The starting design was a helical minibinder of 94 residues, set against a SUKH-4 immunity protein from Micromonospora.

Target: MGVPVDDLPLPPAFEAVTAWAGAGRVLRAAELDVATWRLPEPQKAALVSCGVPLIDDLVGAVSFHAEPTRYRLAHFDDLDWVYGAAPGTGEVQVWASDGSTRFVNSTINHWLCSLHLVGRWLTSSTVIGRWDEDRQAEEAALAELADLLERIRALDPPAFGDGDHRTHFWPAVLDRWLY

Starting binder: SEYERHREALTEFFSLLLSGQAGSAAARRAFERLRGIYRLGPKETAELFREQRPFVPTREQLRALYRGAGLFFKANPEFRGEKRRFFAYVDFYV

The two are predicted to dock like this:
Amino acid sequence: MGVPVDDLPLPPAFEAVTAWAGAGRVLRAAELDVATWRLPEPQKAALVSCGVPLIDDLVGAVSFHAEPTRYRLAHFDDLDWVYGAAPGTGEVQVWASDGSTRFVNSTINHWLCSLHLVGRWLTSSTVIGRWDEDRQAEEAALAELADLLERIRALDPPAFGDGDHRTHFWPAVLDRWLY
Amino acid sequence: SEYERHREALTEFFSLLLSGQAGSAAARRAFERLRGIYRLGPKETAELFREQRPFVPTREQLRALYRGAGLFFKANPEFRGEKRRFFAYVDFYV
């Protein structure tokens, strides 16, 4: 028994993402960039209507290219990460420099929603930068991370699988992001 | 071998981070040794370790490594520019 096929989350509004990411820091695909991609139309539409936010230390550049085995969406040069969507399903994975992959999100829509949740947290949290002040400050920051993880899990349960950082992206990224 | 030297330096540094010695002179010296080996790029390093992972931490140990590294770089701000590259190493090896 699976989740209904048509039960995709709505992507965030471009304006909502821009509010935390900053003017000029959300890159939308042109319709022609993705027109020939073999993906469900709602996922291609999300790249056009929402766009992909730049997020320091996570999403360093955005580009929309078809490659032989994936549709490239974004990358982060410092860690040599490439985010791409699988043809057909739109499953988002990240490739590391050695070619290994980690599962990120079930679809492009889930990915854009996850980026919105994380990016908004990174820019609005008053405790993330205070983890080393004392035990209470670290506990407060960890509690915010736990809440964020639960929101991503509720949004996209497959994103968390067994939580192994070598196979799943969000658990590993959030574990280290505080420090 | 280069593999063995790299693994030994990383293991020594990790052991110090996990034992609460992130602020110690020993941790600083271990990191300085690792820096001398760490010049390998992520792709080359990953290829050296692909067949064998010399250290497979539990998830709790992995979080402790990230926390220890955070404390280390706060105690040694002259190495602050190395933190991002070090976390890339942890992503590839552990």

The binder sat mainly on its fourth and fifth helices. From helix 4, R59 and R63 formed salt bridges with the target's D175, R67 with E138, and K74 with D132. From helix 5, R84 paired with the target's D57 and D78, while F87 lay against R176 and Y179, and F92 against A96. All structures and outcomes here were computed rather than measured, with each substitution's effect inferred from a predicted complex.

## Variant 1: K83→Y

K83→Y neither tightened nor loosened the predicted grip. The helix 5 lysine had hydrogen-bonded to the backbone of the target's Y179, whereas tyrosine only grazed R176 and Y179. Binder F87 also lost touch with Y179, so both contacts seemed dispensable.

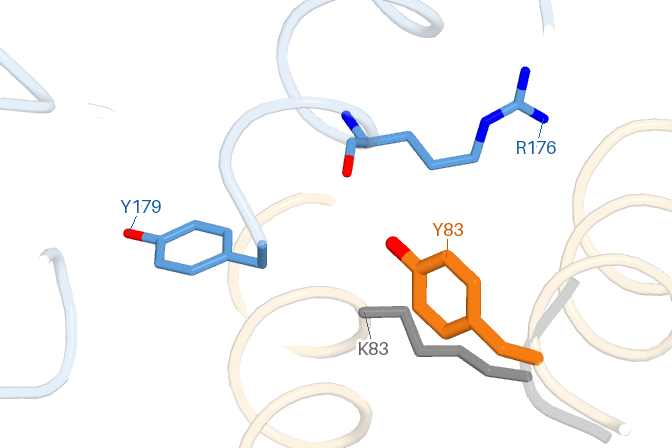
K83→Y beside the target's R176 and Y179, with the old side chain gray, the new one orange and target residues blue. Throughout, dashed lines are the polar contacts of just the one model drawn; the description keeps to bonds found in a majority of the models.

## Variant 2: F92→Y

F92→Y was probably a neutral change. Tyrosine preserved the aromatic ring in helix 5, kept the contact with the target's A96 and also reached W81. The extra hydroxyl appeared to be tolerated without adding anything.

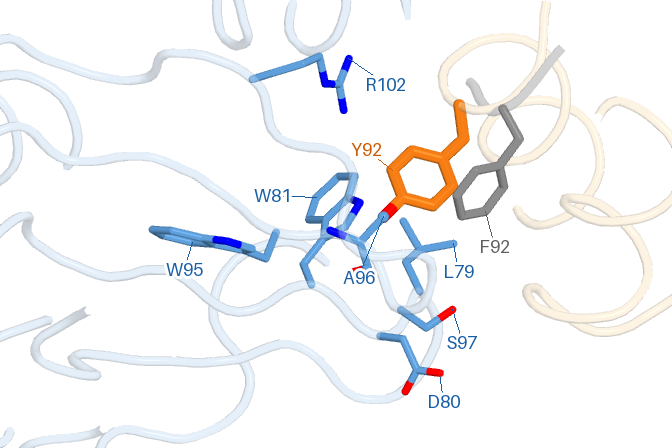
F92→Y among target residues including W81, A96 and R102.

## Variant 3: P42→L + R84→Y

Introduced together, P42→L + R84→Y left predicted binding about the same. In helix 3, proline had brushed the target's S97, and leucine settled against L79. Tyrosine at 84 gave up the salt bridges to the target's D57 and D78 but lay against D57 and F76. A gain at one position could have masked a loss at the other.

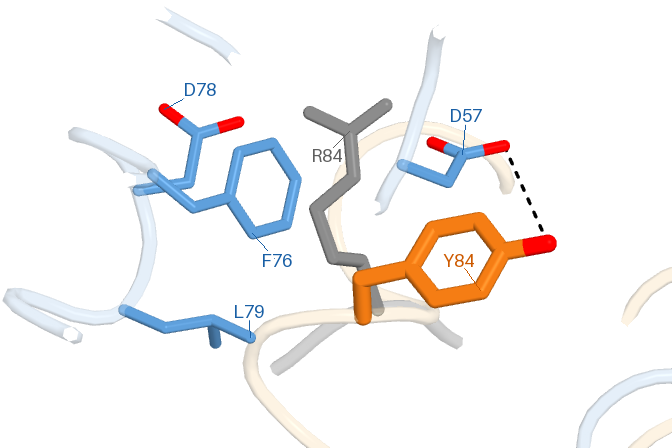
R84→Y with the target's D57, F76, D78 and L79.

## Variant 4: L62→R

The L62→R variant was expected to bind about as well as the working design. Arginine kept leucine's contact between helix 4 and the target's H165, as its long aliphatic stem allows, and added a hydrogen bond that brought no evident benefit.

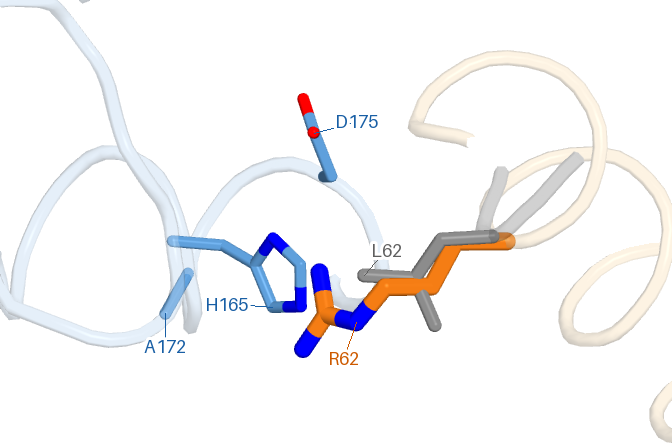
L62→R near the target's H165, A172 and D175.

## Variant 5: R53→E

The modelled grip held steady with R53→E. This helix 3 arginine had sat near the target's R166, positive against positive, so reversing the charge might have helped. The glutamate found no lasting partner, though, and the starting design remained the working design.

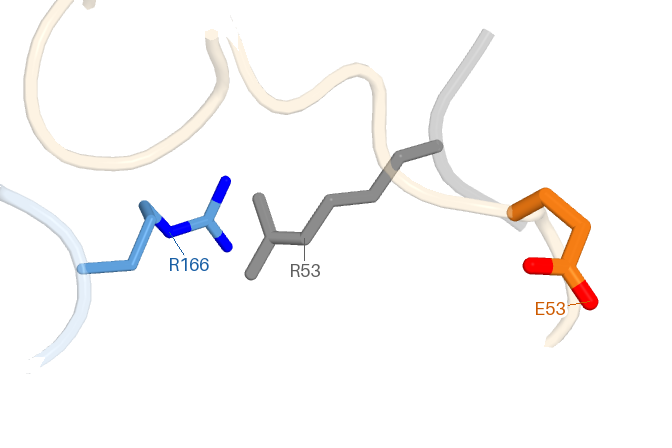
R53→E and the target's R166.

## Variant 6: T58→A + G70→S

T58→A + G70→S gave a better predicted binder and became the working design. Loop position 58 had no stable target contact with either residue. In helix 4, glycine had skimmed the target's W131 and Y179, whereas serine rested against both and hydrogen-bonded to the Y179 backbone. Binder R63 and Y66 gained contact with Y179 too. The visible changes clustered around serine, but the paired substitutions left the credit unassigned.

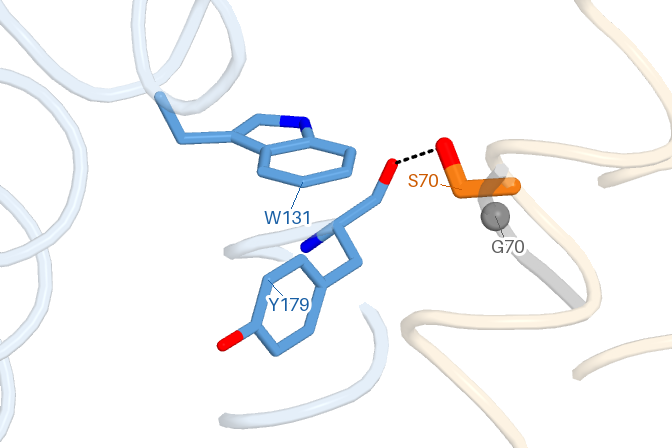
G70→S with the target's W131 and Y179.

## Variant 7: R63→H + F92→L

R63→H + F92→L was a setback for predicted binding. Arginine had touched the target's L142 and Y179 and formed a salt bridge with D175. The shorter, mostly uncharged histidine kept only D175, with a hydrogen bond. F92 had by now been nestled against the target's W81, V94 and R102, and leucine held none of them. Either loss could have been responsible.

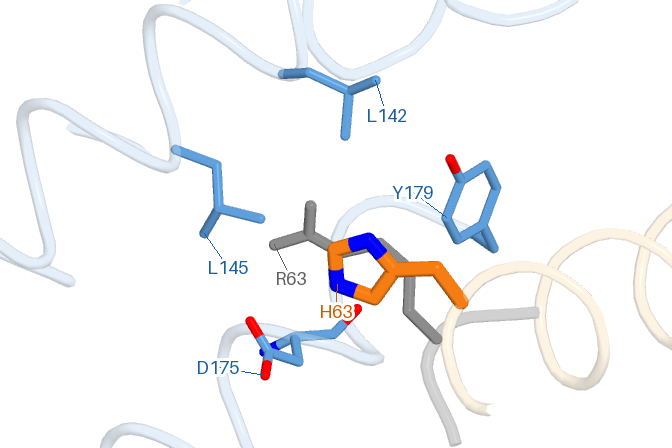
R63→H with the target's L142, L145, D175 and Y179.

## Variant 8: F87→E

With F87→E, expected binding stayed about level. Phenylalanine had joined helix 5 to the target's R176 and Y179. Glutamate still lay against R176, though without a salt bridge, suggesting that this position did not need a ring.

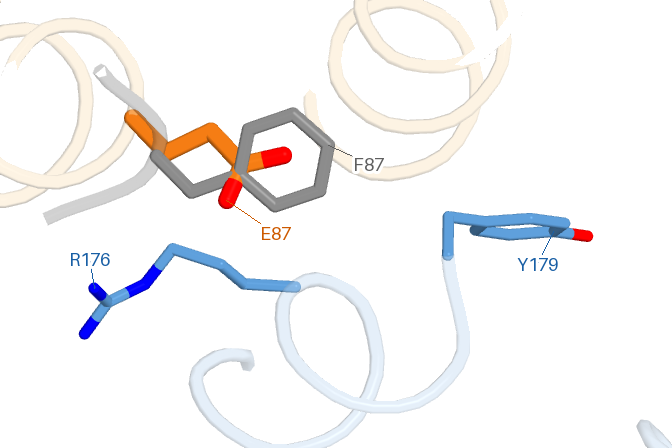
F87→E beside the target's R176 and Y179.

## Variant 9: E44→K

E44→K made no real difference to the computed grip. Neither residue at this helix 3 position engaged the target consistently, which probably explained why the charge could be flipped.

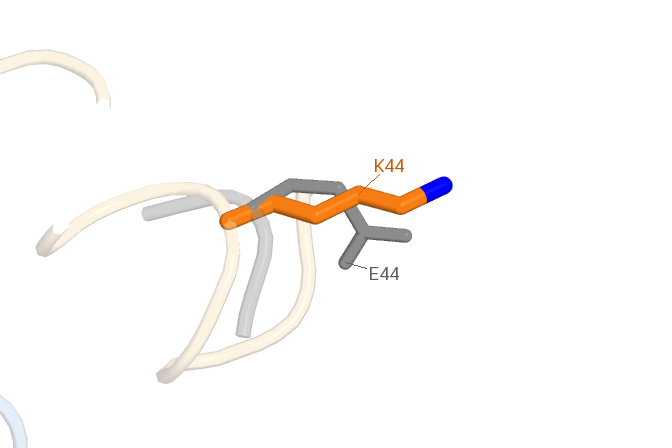
E44→K, with no target residue close enough to be drawn.

## Variant 10: R63→F

R63→F was probably a worse binder. The ring touched the target's D175 and Y179 but lost L142 and the salt bridge, and binder Y66 came away from D175. Along with the histidine variant, this suggested that position 63 needed a long, positive side chain facing that aspartate.

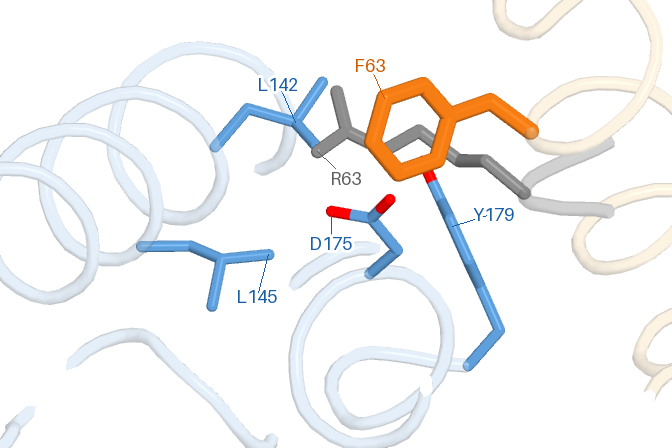
R63→F with the target's L142, L145, D175 and Y179.

## Variant 11: L71→D

Introduced into helix 4, L71→D improved predicted binding and was carried forward. Leucine had leaned on the target's W131, which aspartate hardly reached, so the local contact did not explain the gain. Further away, binder P42 met the target's S97 and D98, and R50 formed a salt bridge with D98. Meanwhile R67 lost its packing against the target's E138, A88 left L79, and D91 lost a salt bridge to R102. A small reseating toward helix 3 may have been what helped.

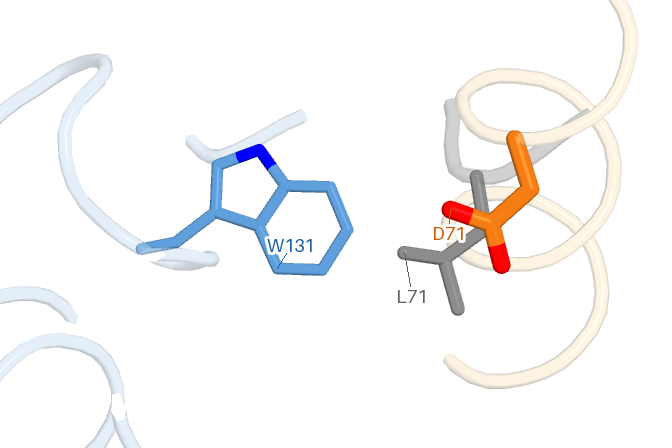
L71→D next to the target's W131.

## Variant 12: F92→L

F92→L on its own was expected to bind far worse. Phenylalanine had rested against the target's W81, V94, A96, S100, T101 and R102, with a backbone hydrogen bond to R102. Leucine touched only D98, and the binder shifted, losing links from its R50 to the target's D98, V56 to R166 and R59 to P171. Since tyrosine had been tolerated, the site seemed to need a broad, flat ring, and hydrophobicity alone was not enough.

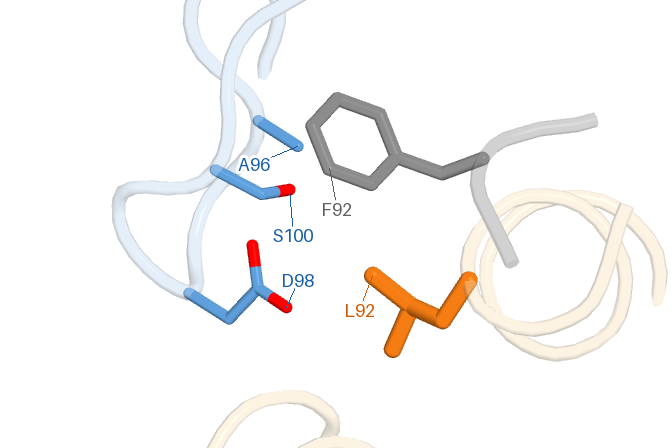
F92→L near the target's A96, D98 and S100, with the old binder laid onto the new pose.

## Variant 13: P57→E

P57→E left the predicted grip much as it was. Both residues at this loop position only brushed the target's R166, so the new charge found no salt bridge. Binder R59 traded its hydrogen bond to the target's P171 for contact with H165, and R84 lost a salt bridge to D77, at no apparent net cost.

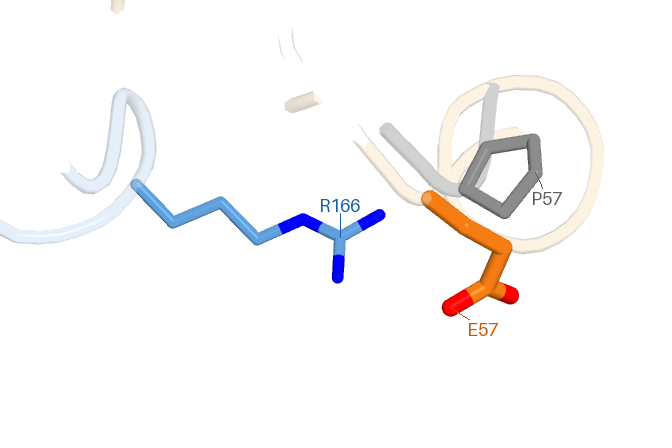
P57→E near the target's R166.

## Variant 14: Y93→D

Y93→D gave a far worse modelled binder. The helix 5 tyrosine had lain against the target's W81 and D98 and hydrogen-bonded to D98. Aspartate was too short to substitute for the ring, may have been repelled by D98, and kept no contact. Binder P42 and R50 also lost their hold around D98, and new contacts from R59 to the target's F160 and Y66 to H165 did not compensate.

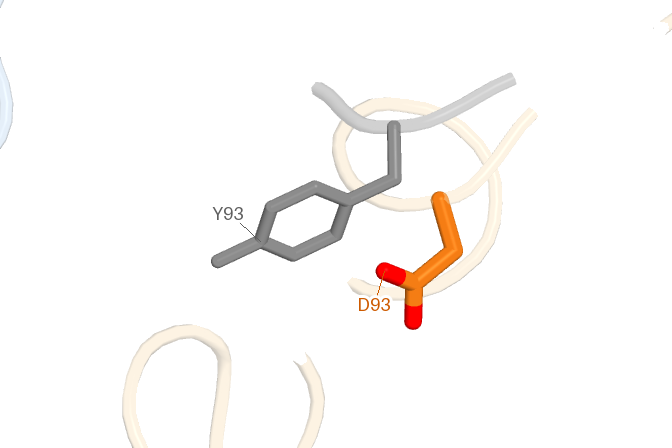
Y93→D, with the old binder laid onto the new pose and no target residue close enough to be drawn.

## Variant 15: S70→G

The reversion S70→G improved predicted binding and joined the working design. Serine had been touching the target's Y179, while glycine only skimmed it and W131, and binder R67 lost a hydrogen bond to Y179. However, binder D71 now hydrogen-bonded to the target's W131, and K74 pressed against D132. Removing the side chain may have let helix 4 settle closer. Whatever serine had contributed alongside L71, glycine was favored alongside D71.

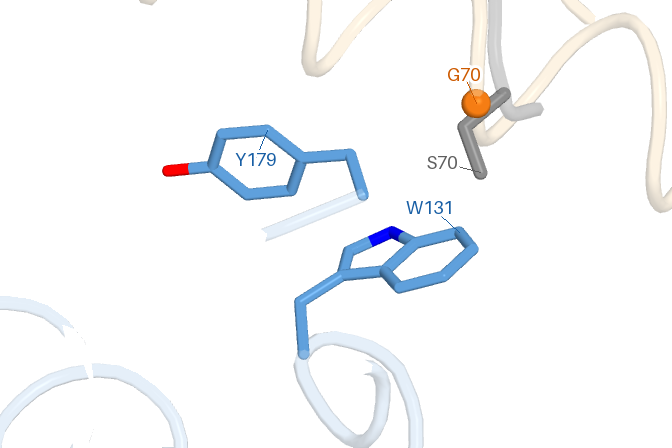
S70→G with the target's W131 and Y179.

## Variant 16: A58→T + L62→T

A58→T + L62→T was expected to bind much more weakly. Position 58 again made no stable target contact, while threonine at 62 scarcely reached the target's H165, where leucine and arginine had both rested. Binder R50 lost its salt bridge to the target's D98, and R53 drew away from R166, although F87 gained Y179. Shortening residue 62 was a plausible cause, but undoing the earlier loop substitution could have mattered too.

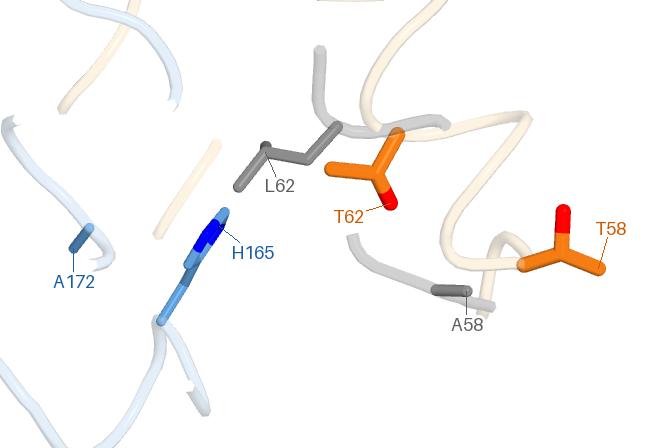
L62→T + A58→T near the target's H165 and A172.

## Variant 17: T45→I

T45→I loosened the computed grip sharply, although neither residue held the target directly. Nearby in helix 3, A46 and R50 lost the target's D98, and R53 lost its packing against R166, while helix 5 gained contacts with Y179 and L79. The bulkier, nonpolar isoleucine may have disturbed how helix 3 sat, but the contacts did not show how.

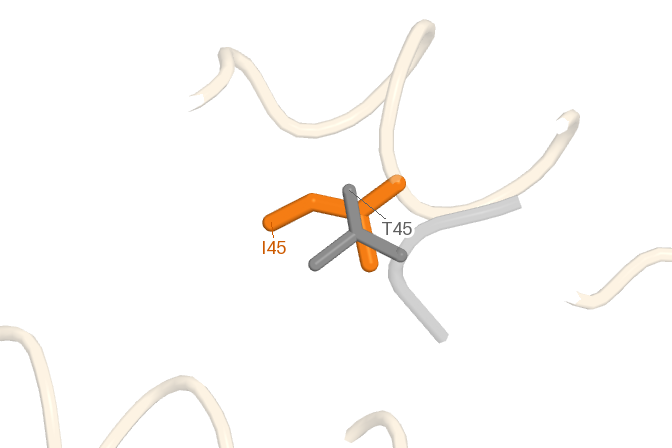
T45→I, with no target residue close enough to be drawn.

## What the predictions favor

The best design came from variant 15 and differed from the start only by T58→A + L71→D. It was predicted to bind far better, with a confidently modelled interface.

Final binder: SEYERHREALTEFFSLLLSGQAGSAAARRAFERLRGIYRLGPKETAELFREQRPFVPAREQLRALYRGAGDFFKANPEFRGEKRRFFAYVDFYV

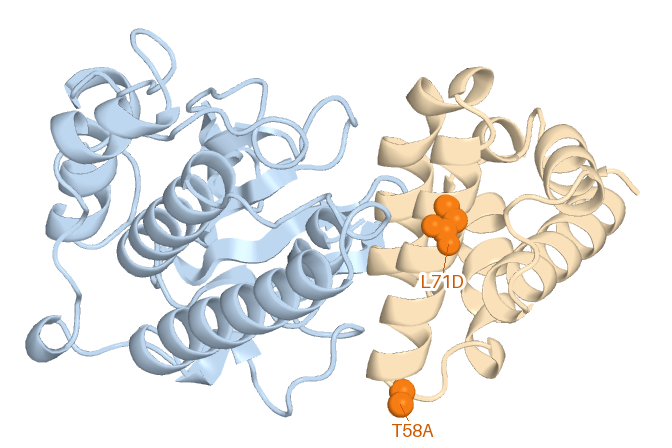
The final complex, with the target pale blue, the binder pale orange and side chains that differ from the start as orange spheres.

The predictions favored aromatic rings at binder positions 92 and 93, against the target's surface around W81, with tyrosine at 93 also hydrogen-bonding to D98. Helix 4 presented positive side chains to the target's D175, E138 and D132, and R63 had the clearest support among them. The binder also did best with G70 and D71 together beside the target's W131, and, less certainly, with alanine at 58 and a side chain at 62 long enough to reach H165. Binder positions 44, 53, 57, 83 and 87 tolerated the substitutions tried.

The changes to avoid were losing either ring at 92 or 93, removing the charge at 63, and putting isoleucine at 45. Every large predicted drop also broke the salt bridge from binder R50 to the target's D98, so keeping helix 3 seated there looked important, although R50 itself was never substituted.